Reading an antibody interface with the enamine deaminase RidA

This site on the enamine deaminase RidA poses a mixed chemical problem. Aromatic and aliphatic side chains lie beside a proline-rich loop, with acidic helix residues and an arginine nearby. An antibody Fv has to cover the greasy surface while leaving each charge with either water or a suitable partner. All structures and outcomes here are computed predictions, not measurements.

Target sequence: MTVQHFTPDGMLQPTPYHHVAVGTGAKHVHVSGQIARRADGTPVAPGDLSGQVAQALRNTSVGLTGAGASFADVLRLTFYVTRWSPEKIGDFMAGVESVADEIGLRLPMPPASLIGVDHLFEPDVLVEVEATALLDG

Starting Fv: VH: QVQLVQSGAEVKKPGSSVKVSCKASGYTFTKYVTHWVRQAPGQGLEWMGEIDLKEDTIDYNQRFKGRVTITADESTSTAYMELSSLRSEDTAVYYCARSKHYYGGLLDIWGQGTLVTVSS VL: DIVMTQTPLSLSVTPGQPASISCRSSQSVLLAWGYISLHWYLQKPGQSPQLLIYERSRRASGVPDRFSGSGSGTDFTLKISRVEAEDVGVYYCMQGLNNQYTFGQGTKLEIK

In silico complex, binder last:
């Protein structure tokens, strides 16, 4: 593996993600922000944060696989969630857990940020996921 | 059926050791953290430590540092807790319990408990 | 170590009446992204503890909706809207920050 995920002593624990990723490789993989839409544009899970997280991550997996990568190669995930409040963490993580085995996403996740935003691309979109990965070359 | 089944009650003399087993069934053992918690007669719950096979880590309550050893055998889905240099105040029911790796001690399944009595 | 202090330590309630149990932590139990590392367990007479409420306010599977959890900062509350005979036992709060877990002293609930 070209990418290692870990949490050094002294950082906040436990967390649903590792704090650090270190990679060596020549190929940079960037997956554009993914939302809960099928390839034909059909919305998935309106009003359902858990379902939208699961679908956005499935779409991220398709992008990674298309580049010859998997979540094991991910350096960083970024989640943008509309109108974030701490009470939503349970529904958010239920979405992650529901899809993790299917898409090969290990928990704790690669280093991740969760950022609350006012709006995303479309009014029904509750979450957007970005990923950066690294391959040998 | 998801469950944790512990070894039977033990009577020990002061200064000896005890090793309690906790066999997991109905789930993938390595996907969960296994904890040990004890309860002295008429007293509350006290966390002793945990083993996380996926992260290859073991954490102990510093109150027991040097006396408790937690191990596991993946092939039998069994965790073990060994407590050494036993004293009468170690008389307690010893529980194993599981949690997911990152939920901060969310103990959703508990074993039935193992009474360990330390008396001369 | 984070100290968890429960009050009251004993509670006697007439069936059908509400009950409230307080748990105070000596420091914040906030984890990443808004997780609250605060859980409640019930130990019925002669039984192992069982998960009741997790992450401050989420009910475990099979737990009746008359049980609720709340709180903020360092002060947390478990409420039973209408106590029933099966609710007898000892209630414990617990925190899990820094992979070092501590329980409150327990609150014994009895039917009067």
């Amino acid at each position: 593996m070209t990418v290692q995920h870990f949490t050094p002593d002294g950082m906040l624990q436990p967390t649903p993600y590792h704090h650090v990723a270190v990679g060596t490789g020549a190929k940079h993989v960037h997956v554009s922000g993914q939302i809960a839409r099928r390839a034909d544009g059909t919305p998935v899970a309106p009003g359902d944060l858990s379902g939208q997280v699961a679908q956005a991550l499935r779409n991220t997996s398709v992008g990674l696989t298309g580049a010859g990568a998997s979540f094991a190669d991910v350096l960083r995930l970024t989640f943008y969630v509309t109108r974030w409040s701490p009470e939503k963490i349970g529904d958010f993580m239920a979405g992650v857990e529901s899809v993790a085995d299917e898409i090969g996403l290990r928990l704790p996740m690669p280093p991740a940020s969760l950022i609350g935003v006012d709006h995303l691309f479309e009014p029904d979109v509750l979450v957007e996921v970005e990923a950066t990965a690294l391959l040998d070359g | 059926q998801v469950q944790l089944v512990q070894s039977g009650a033990e009577v020990k003399k002061p200064g000896s050791s005890v090793k309690v087993s906790c066999k997991a069934s109905g789930y993938t053992f390595t996907k969960y953290v296994t904890h040990w918690v004890r309860q002295a007669p008429g007293q509350g719950l006290e966390w002793m430590g945990e083993i996380d096979l996926k992260e290859d880590t073991i954490d102990y309550n510093q109150r027991f540092k040097g006396r408790v050893t937690i191990t596991a055998d993946e092939s039998t889905s069994t965790a073990y807790m060994e407590l050494s240099s036993l004293r009468s105040e170690d008389t307690a029911v010893y529980y194993c319990a599981r949690s997911k790796h990152y939920y901060g001690g969310l103990l959703d399944i508990w074993g039935q408990g193992t009474l360990v009595t330390v008396s001369s | 170590d984070i100290v968890m202090t429960q009050t009251p330590l004993s509670l006697s309630v007439t069936p059908g009446q509400p009950a409230s149990i307080s748990c105070r932590s000596s420091q914040s139990v906030l984890l990443a992204w808004g997780y609250i590392s605060l859980h409640w367990y019930l130990q019925k007479p002669g039984q192992s503890p069982q998960l009741l409420i997790y992450e401050r306010s989420r009910r475990a599977s099979g737990v009746p909706d008359r049980f609720s959890g709340s709180g903020s900062g360092t002060d947390f509350t478990l409420k039973i809207s209408r106590v029933e005979a099966e609710d007898v036992g000892v209630y414990y709060c617990m925190q899990g920050l820094n992979n070092q877990y501590t329980f409150g002293q327990g609150t014994k609930l009895e039917i009067k």

Antibody residues are marked HC for heavy chain or LC for light chain, and unmarked residues belong to RidA. Numbering runs sequentially along each chain and follows no antibody scheme.

In the starting model, LC Trp33 of CDR-L1 nestles among RidA's Pro16, Tyr17, Phe79, Ile89, Phe92, Met109, Ala112, Ser113 and Leu114. HC Tyr102 of CDR-H3 covers neighbouring surface, and salt bridges join HC Lys31 to Asp101, HC Lys100 to Glu97, LC Arg56 to Glu87 and LC Arg58 to Asp91. Each variant is built on and compared with the template, meaning the best design so far.

Q: HC Gly104 in CDR-H3 grazes Pro14, LC Ala32 in CDR-L1 rests on Thr15 and Tyr17, and LC Arg58 in CDR-L2 lies against Gly90 while pairing with Asp91. HC Gly104Val, LC Ala32Gln and LC Arg58His together: keep or toss?

A: Toss; predicted binding is far worse. No reliable pose emerges, so the new contacts are unknown. Histidine would probably give up the salt bridge, and the other replacements add bulk near the target loop, but the blame cannot be divided.

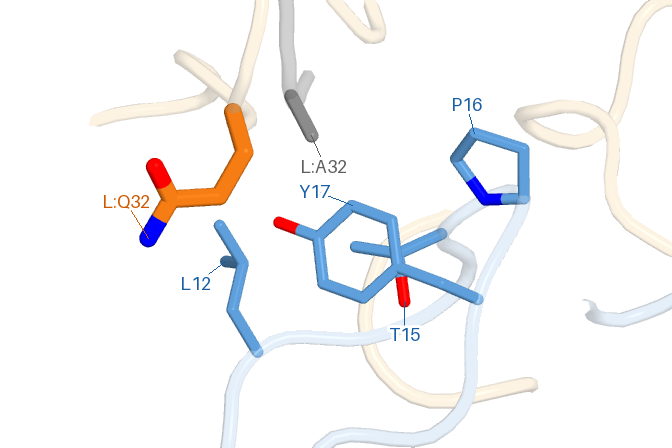
LC Ala32Gln beside Leu12, Thr15, Pro16 and Tyr17, with the old side chain gray, the new one orange and target residues blue. Only one of the repeated predictions is pictured each time, with dashes for its possible hydrogen bonds; only those that persist from model to model count as bonds in the text.

Q: LC Leu31 in CDR-L1 leans on Pro14. In CDR-L3, LC Gly96 just reaches Pro14, and LC Asn99 skims Gln13 and Pro14. Can you tell whether combining LC Leu31Ile, LC Gly96Phe and LC Asn99Pro improves or worsens binding?

A: It worsens predicted binding, and the complex is too uncertain to read. Altered branching, a bulky ring or a constrained backbone could each disturb the fit around Pro14.

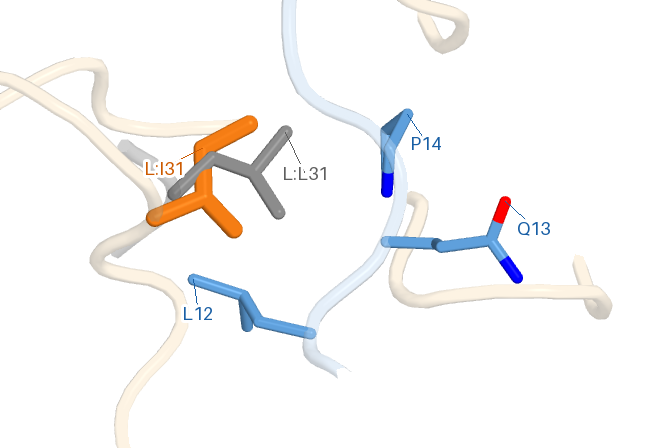
LC Leu31Ile beside target Leu12, Gln13 and Pro14.

Q: LC Leu97 in CDR-L3 makes only glancing contact with Leu12 and Gln13. Would LC Leu97Ile make the binder better?

A: Probably, yes. Predicted binding improves, and this variant becomes the template. Isoleucine merely brushes Gln13, so the contacts do not explain the gain. Its branch close to the backbone may help shape the antibody loop.

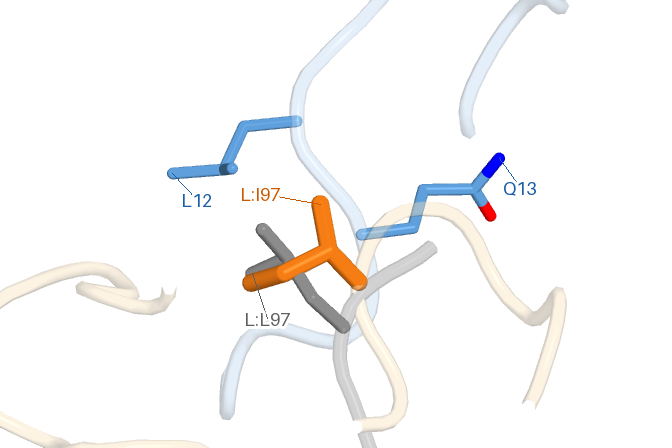
LC Leu97Ile with target Leu12 and Gln13.

Q: LC Gly96 now sits at the fringe of Gln13 and Pro14. Does LC Gly96Asn raise, lower or preserve binding?

A: It is predicted to preserve it, and the template keeps glycine. Asparagine makes the same faint contacts. Elsewhere HC Lys54 settles against Arg106, while LC Ala32 loses its packing with Thr15 and LC Tyr35 with Ile89. There seems to be room for a modest side chain, but little for this one to do.

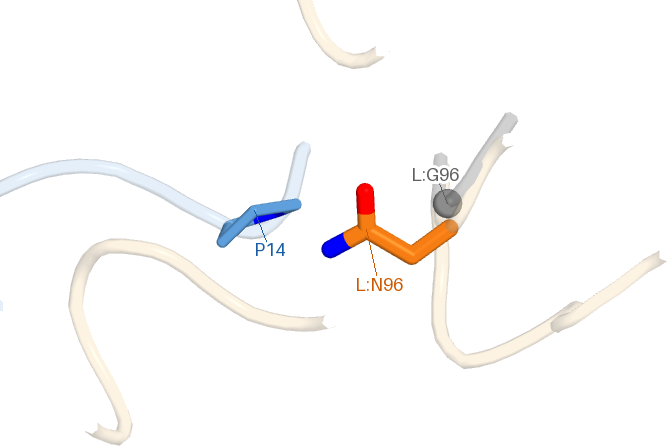
LC Gly96Asn next to target Pro14.

Q: LC Ala32 lies against Thr15 and Tyr17, immediately before LC Trp33. Is binding better after LC Ala32Pro, or not?

A: Better, yes, by a large predicted margin, and proline joins the template. It contacts Leu12 and Thr15. Farther off, HC Lys54 packs against Arg106, HC Glu55 forms a salt bridge with that arginine, and LC Asn98 adds a hydrogen bond to the Gln13 backbone. Proline offers compact nonpolar surface and restricts the backbone, which may hold the adjacent tryptophan ready for its pocket.

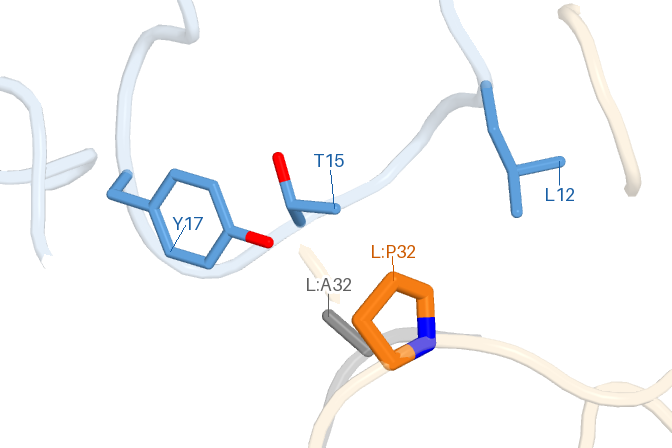
LC Ala32Pro among target Leu12, Thr15 and Tyr17.

Q: In this template, LC Ile97 lightly touches Leu12 and Gln13. How would you characterise the effect of the reversal LC Ile97Leu?

A: Unfavourable: predicted binding suffers, so isoleucine stays. Leucine skims Leu12, Gln13 and Pro14, and LC Leu31 gains contact with Gln13. Extra contact need not mean a better fit, and isoleucine is preferred with or without LC Pro32.

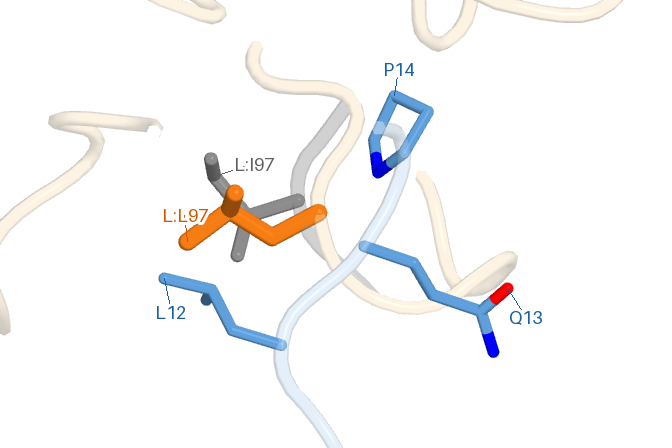
LC Ile97Leu beside target Leu12, Gln13 and Pro14.

Q: HC Glu55 in CDR-H2 hydrogen-bonds to His18 and pairs with Arg106. HC Glu55Asp: keep or toss?

A: Either; predicted binding is about the same, and the template retains glutamate. Aspartate, shorter by a methylene, makes no lasting target contact. The lost interactions may be worth little because water competes for these polar groups.

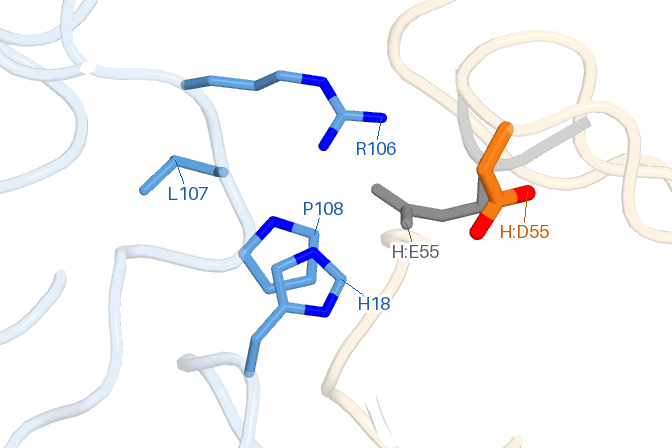
HC Glu55Asp with target His18, Arg106, Leu107 and Pro108.

Q: HC Tyr103 in CDR-H3 grazes Pro14 and Glu97, LC Tyr35 in CDR-L1 covers Pro16, Ile89 and Met93, and LC Ile97 brushes Leu12 and Gln13. Do HC Tyr103Trp, LC Tyr35Ala and LC Ile97Phe together improve or worsen binding?

A: They worsen it in the prediction and are set aside. The tryptophan meets Met93 and hydrogen-bonds to Glu97, and the phenylalanine reaches Leu12. However, the alanine has no steady contact, and HC Tyr102 loses its packing with Thr15. Removing the LC Tyr35 ring plausibly outweighs the gains, though that replacement is not tested alone.

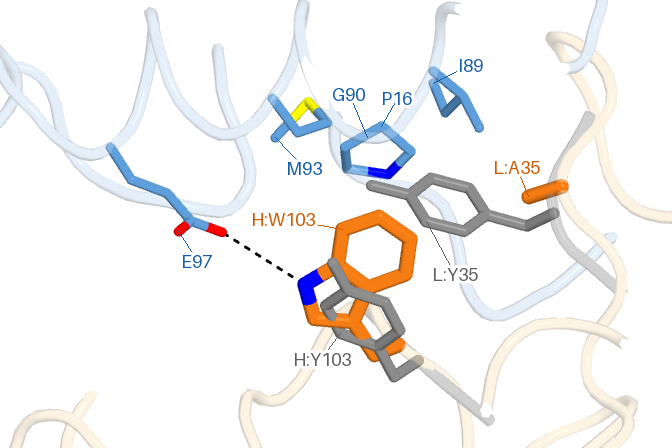
HC Tyr103Trp and LC Tyr35Ala with target Pro16, Ile89, Gly90, Met93 and Glu97.

Q: HC Tyr102 lies across Thr15, Pro16, Met93 and Leu107 and hydrogen-bonds to Glu97. LC Ile97 skims Leu12 and Gln13, and LC Asn99 just reaches Gln13. Would HC Tyr102Phe with LC Ile97Asn and LC Asn99Phe make the binder better?

A: Probably not; predicted binding is far worse. HC Phe102 keeps the packing and adds Pro108, but lacks the hydroxyl for Glu97, which bonds to HC Tyr103 instead. LC Asn97 grazes Gln13 and Pro14, while LC Phe99 presses against them. Both the missing hydroxyl and the loss of isoleucine may contribute.

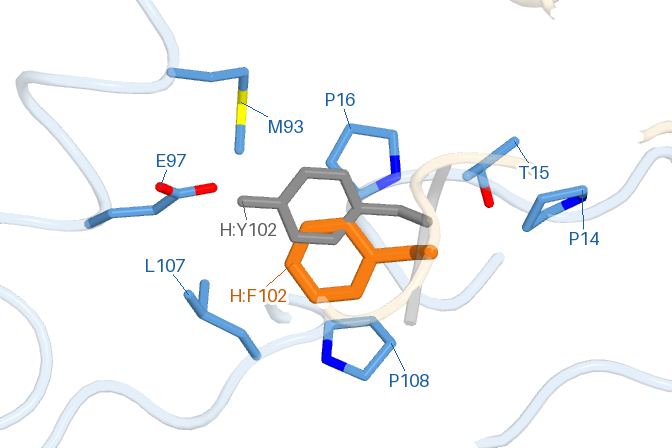
HC Tyr102Phe among target residues including Pro16, Met93, Glu97 and Leu107.

Q: LC Ile97, at the edge of Leu12 and Gln13, branches at its beta carbon, as threonine does. Does LC Ile97Thr raise, lower or preserve binding?

A: It lowers predicted binding, so the template stands. Threonine faintly touches Gln13 and Pro14, and LC Asn98 loses a hydrogen bond to the Gln13 backbone. Leucine is greasy and threonine is beta-branched, yet both fall short, suggesting that this position benefits from having the two properties together.

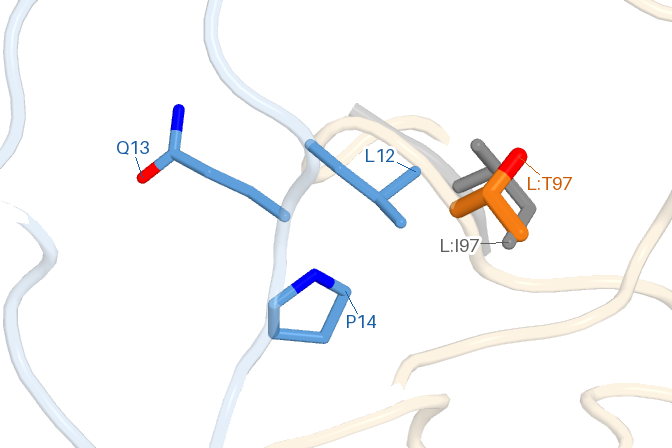
LC Ile97Thr near target Leu12, Gln13 and Pro14.

Q: LC Gly34 follows the CDR-L1 tryptophan and just meets the helix residues Pro86 and Ile89. Is binding better after LC Gly34Asp, or not?

A: Not better; it is predicted to be far worse. Aspartate hydrogen-bonds to Trp84 and rests on Pro86, and HC Tyr103 gains a bond to Glu97. Meanwhile, a backbone hydrogen bond between HC Lys54 and Arg106 disappears, as does HC Tyr102's packing with Thr15. The cost could come from the charge or simply from having a side chain here.

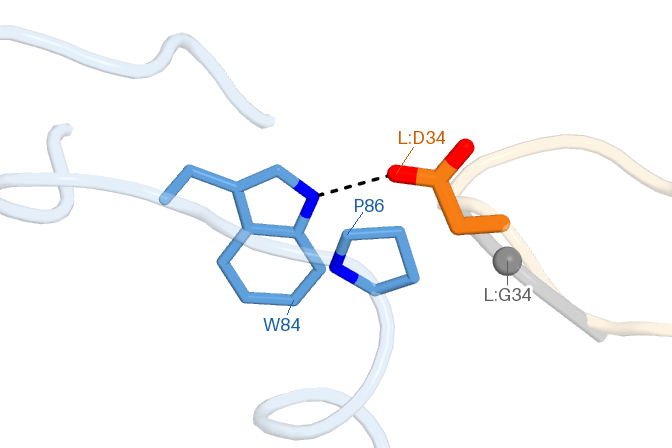
LC Gly34Asp beside target Trp84 and Pro86.

Q: The template still has LC Gly34 close to Pro86 and Ile89. What is the effect of LC Gly34Phe, which puts an uncharged ring there?

A: Strongly unfavourable: predicted binding suffers again. The ring lies against Trp84 and Pro86, but packing is lost between HC Tyr102 and Thr15 and between LC Tyr35 and Pro16. Since such different side chains both fare badly, glycine probably permits a close approach or a backbone turn that neither can match.

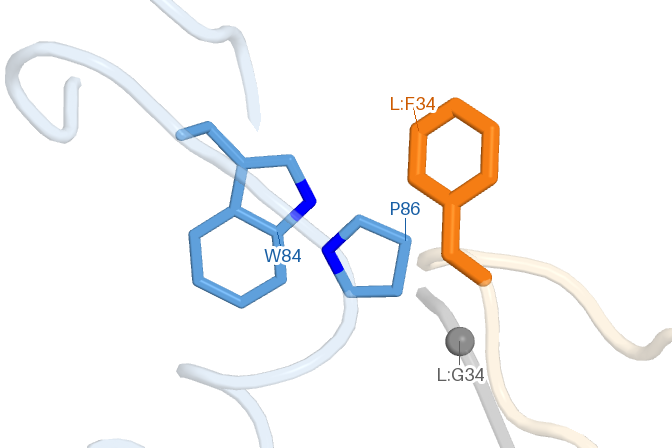
LC Gly34Phe beside target Trp84 and Pro86.

Q: HC Tyr102 covers Thr15, Pro16, Met93 and Leu107 and bonds to Glu97. In CDR-L3, LC Gly96 grazes Pro14, while LC Asn98 contacts Leu12 and hydrogen-bonds to the Gln13 backbone. HC Tyr102Val, LC Gly96Ala and LC Asn98Phe together: keep or toss?

A: Toss; predicted binding falls sharply. Valine retains only Pro16 and Leu107, alanine skims Gln13 and Pro14, and LC Tyr35 loses its packing with Pro16. Phenylalanine contacts Met11 and Leu12 and keeps the backbone-to-backbone bond with Gln13, but its side chain cannot hydrogen-bond. Because LC position 96 tolerates asparagine, the other replacements are the likelier causes.

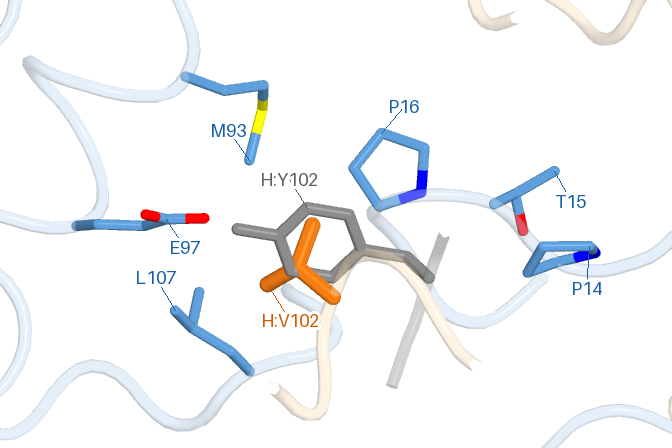
HC Tyr102Val among target residues including Pro16, Met93, Glu97 and Leu107.

Q: HC Val33 in CDR-H1 has no steady target contact, and HC Gly104 brushes Pro14. HC Lys54 in CDR-H2 makes backbone-mediated hydrogen bonds with Arg106 and Leu107 and lies against the similarly charged Arg106. Can you tell whether HC Val33Ala, HC Lys54Glu and HC Gly104Ser together improve or worsen binding?

A: They improve predicted binding, and all enter the template. Glutamate packs against Arg106 and forms a salt bridge with it, alanine stays out of contact, and serine still only brushes Pro14. LC Asn99 gains a hydrogen bond to Gln13, while HC Tyr102 loses its packing with Thr15. Turning repulsion into attraction is a plausible explanation, but no variant separates these replacements.

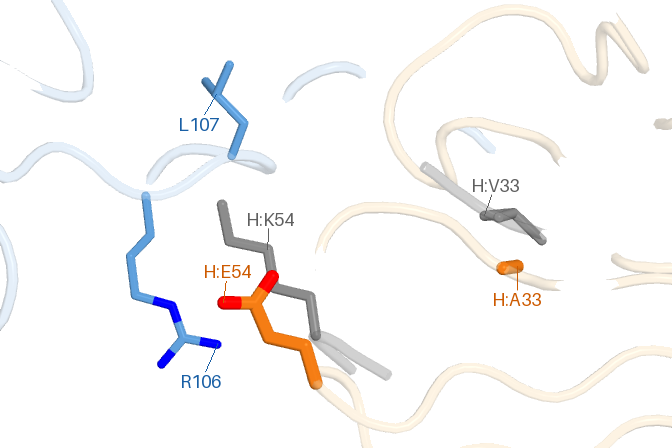
HC Lys54Glu and HC Val33Ala with target Arg106 and Leu107.

This last template is the best design overall, with far better predicted binding than the start. It carries LC Leu97Ile, LC Ala32Pro, HC Val33Ala, HC Lys54Glu and HC Gly104Ser.

Final Fv: VH: QVQLVQSGAEVKKPGSSVKVSCKASGYTFTKYATHWVRQAPGQGLEWMGEIDLEEDTIDYNQRFKGRVTITADESTSTAYMELSSLRSEDTAVYYCARSKHYYSGLLDIWGQGTLVTVSS VL: DIVMTQTPLSLSVTPGQPASISCRSSQSVLLPWGYISLHWYLQKPGQSPQLLIYERSRRASGVPDRFSGSGSGTDFTLKISRVEAEDVGVYYCMQGINNQYTFGQGTKLEIK

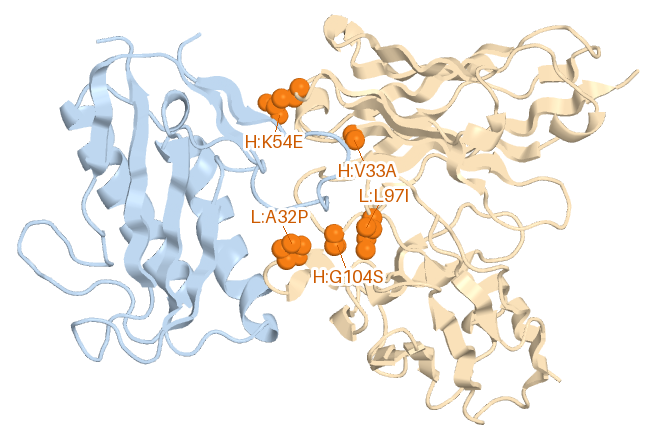
The final complex, with RidA pale blue, the antibody pale orange and side chains that differ from the start as orange spheres.

Against RidA, the predictions favour an aromatic core presented by well-shaped loops. LC Trp33 fills the hydrophobic pocket, although no variant tests it. LC Tyr35 covers Pro16 and Ile89, and HC Tyr102 combines broad packing with a hydroxyl for Glu97. The clearest preferences, drawn from single replacements, are for rigid proline at LC 32, glycine at LC 34 and nonpolar, beta-branched isoleucine at LC 97.

Around that core, the favoured design offers matching polar groups: LC Asn98 and LC Asn99 for Gln13, HC Lys31 for Asp101, HC Lys100 for Glu97, and HC Glu54 for Arg106. The predictions argue against adding bulk or charge at LC 34 and, less directly, against removing the interface tyrosines at LC 35 and HC 102 or placing a positive charge beside Arg106.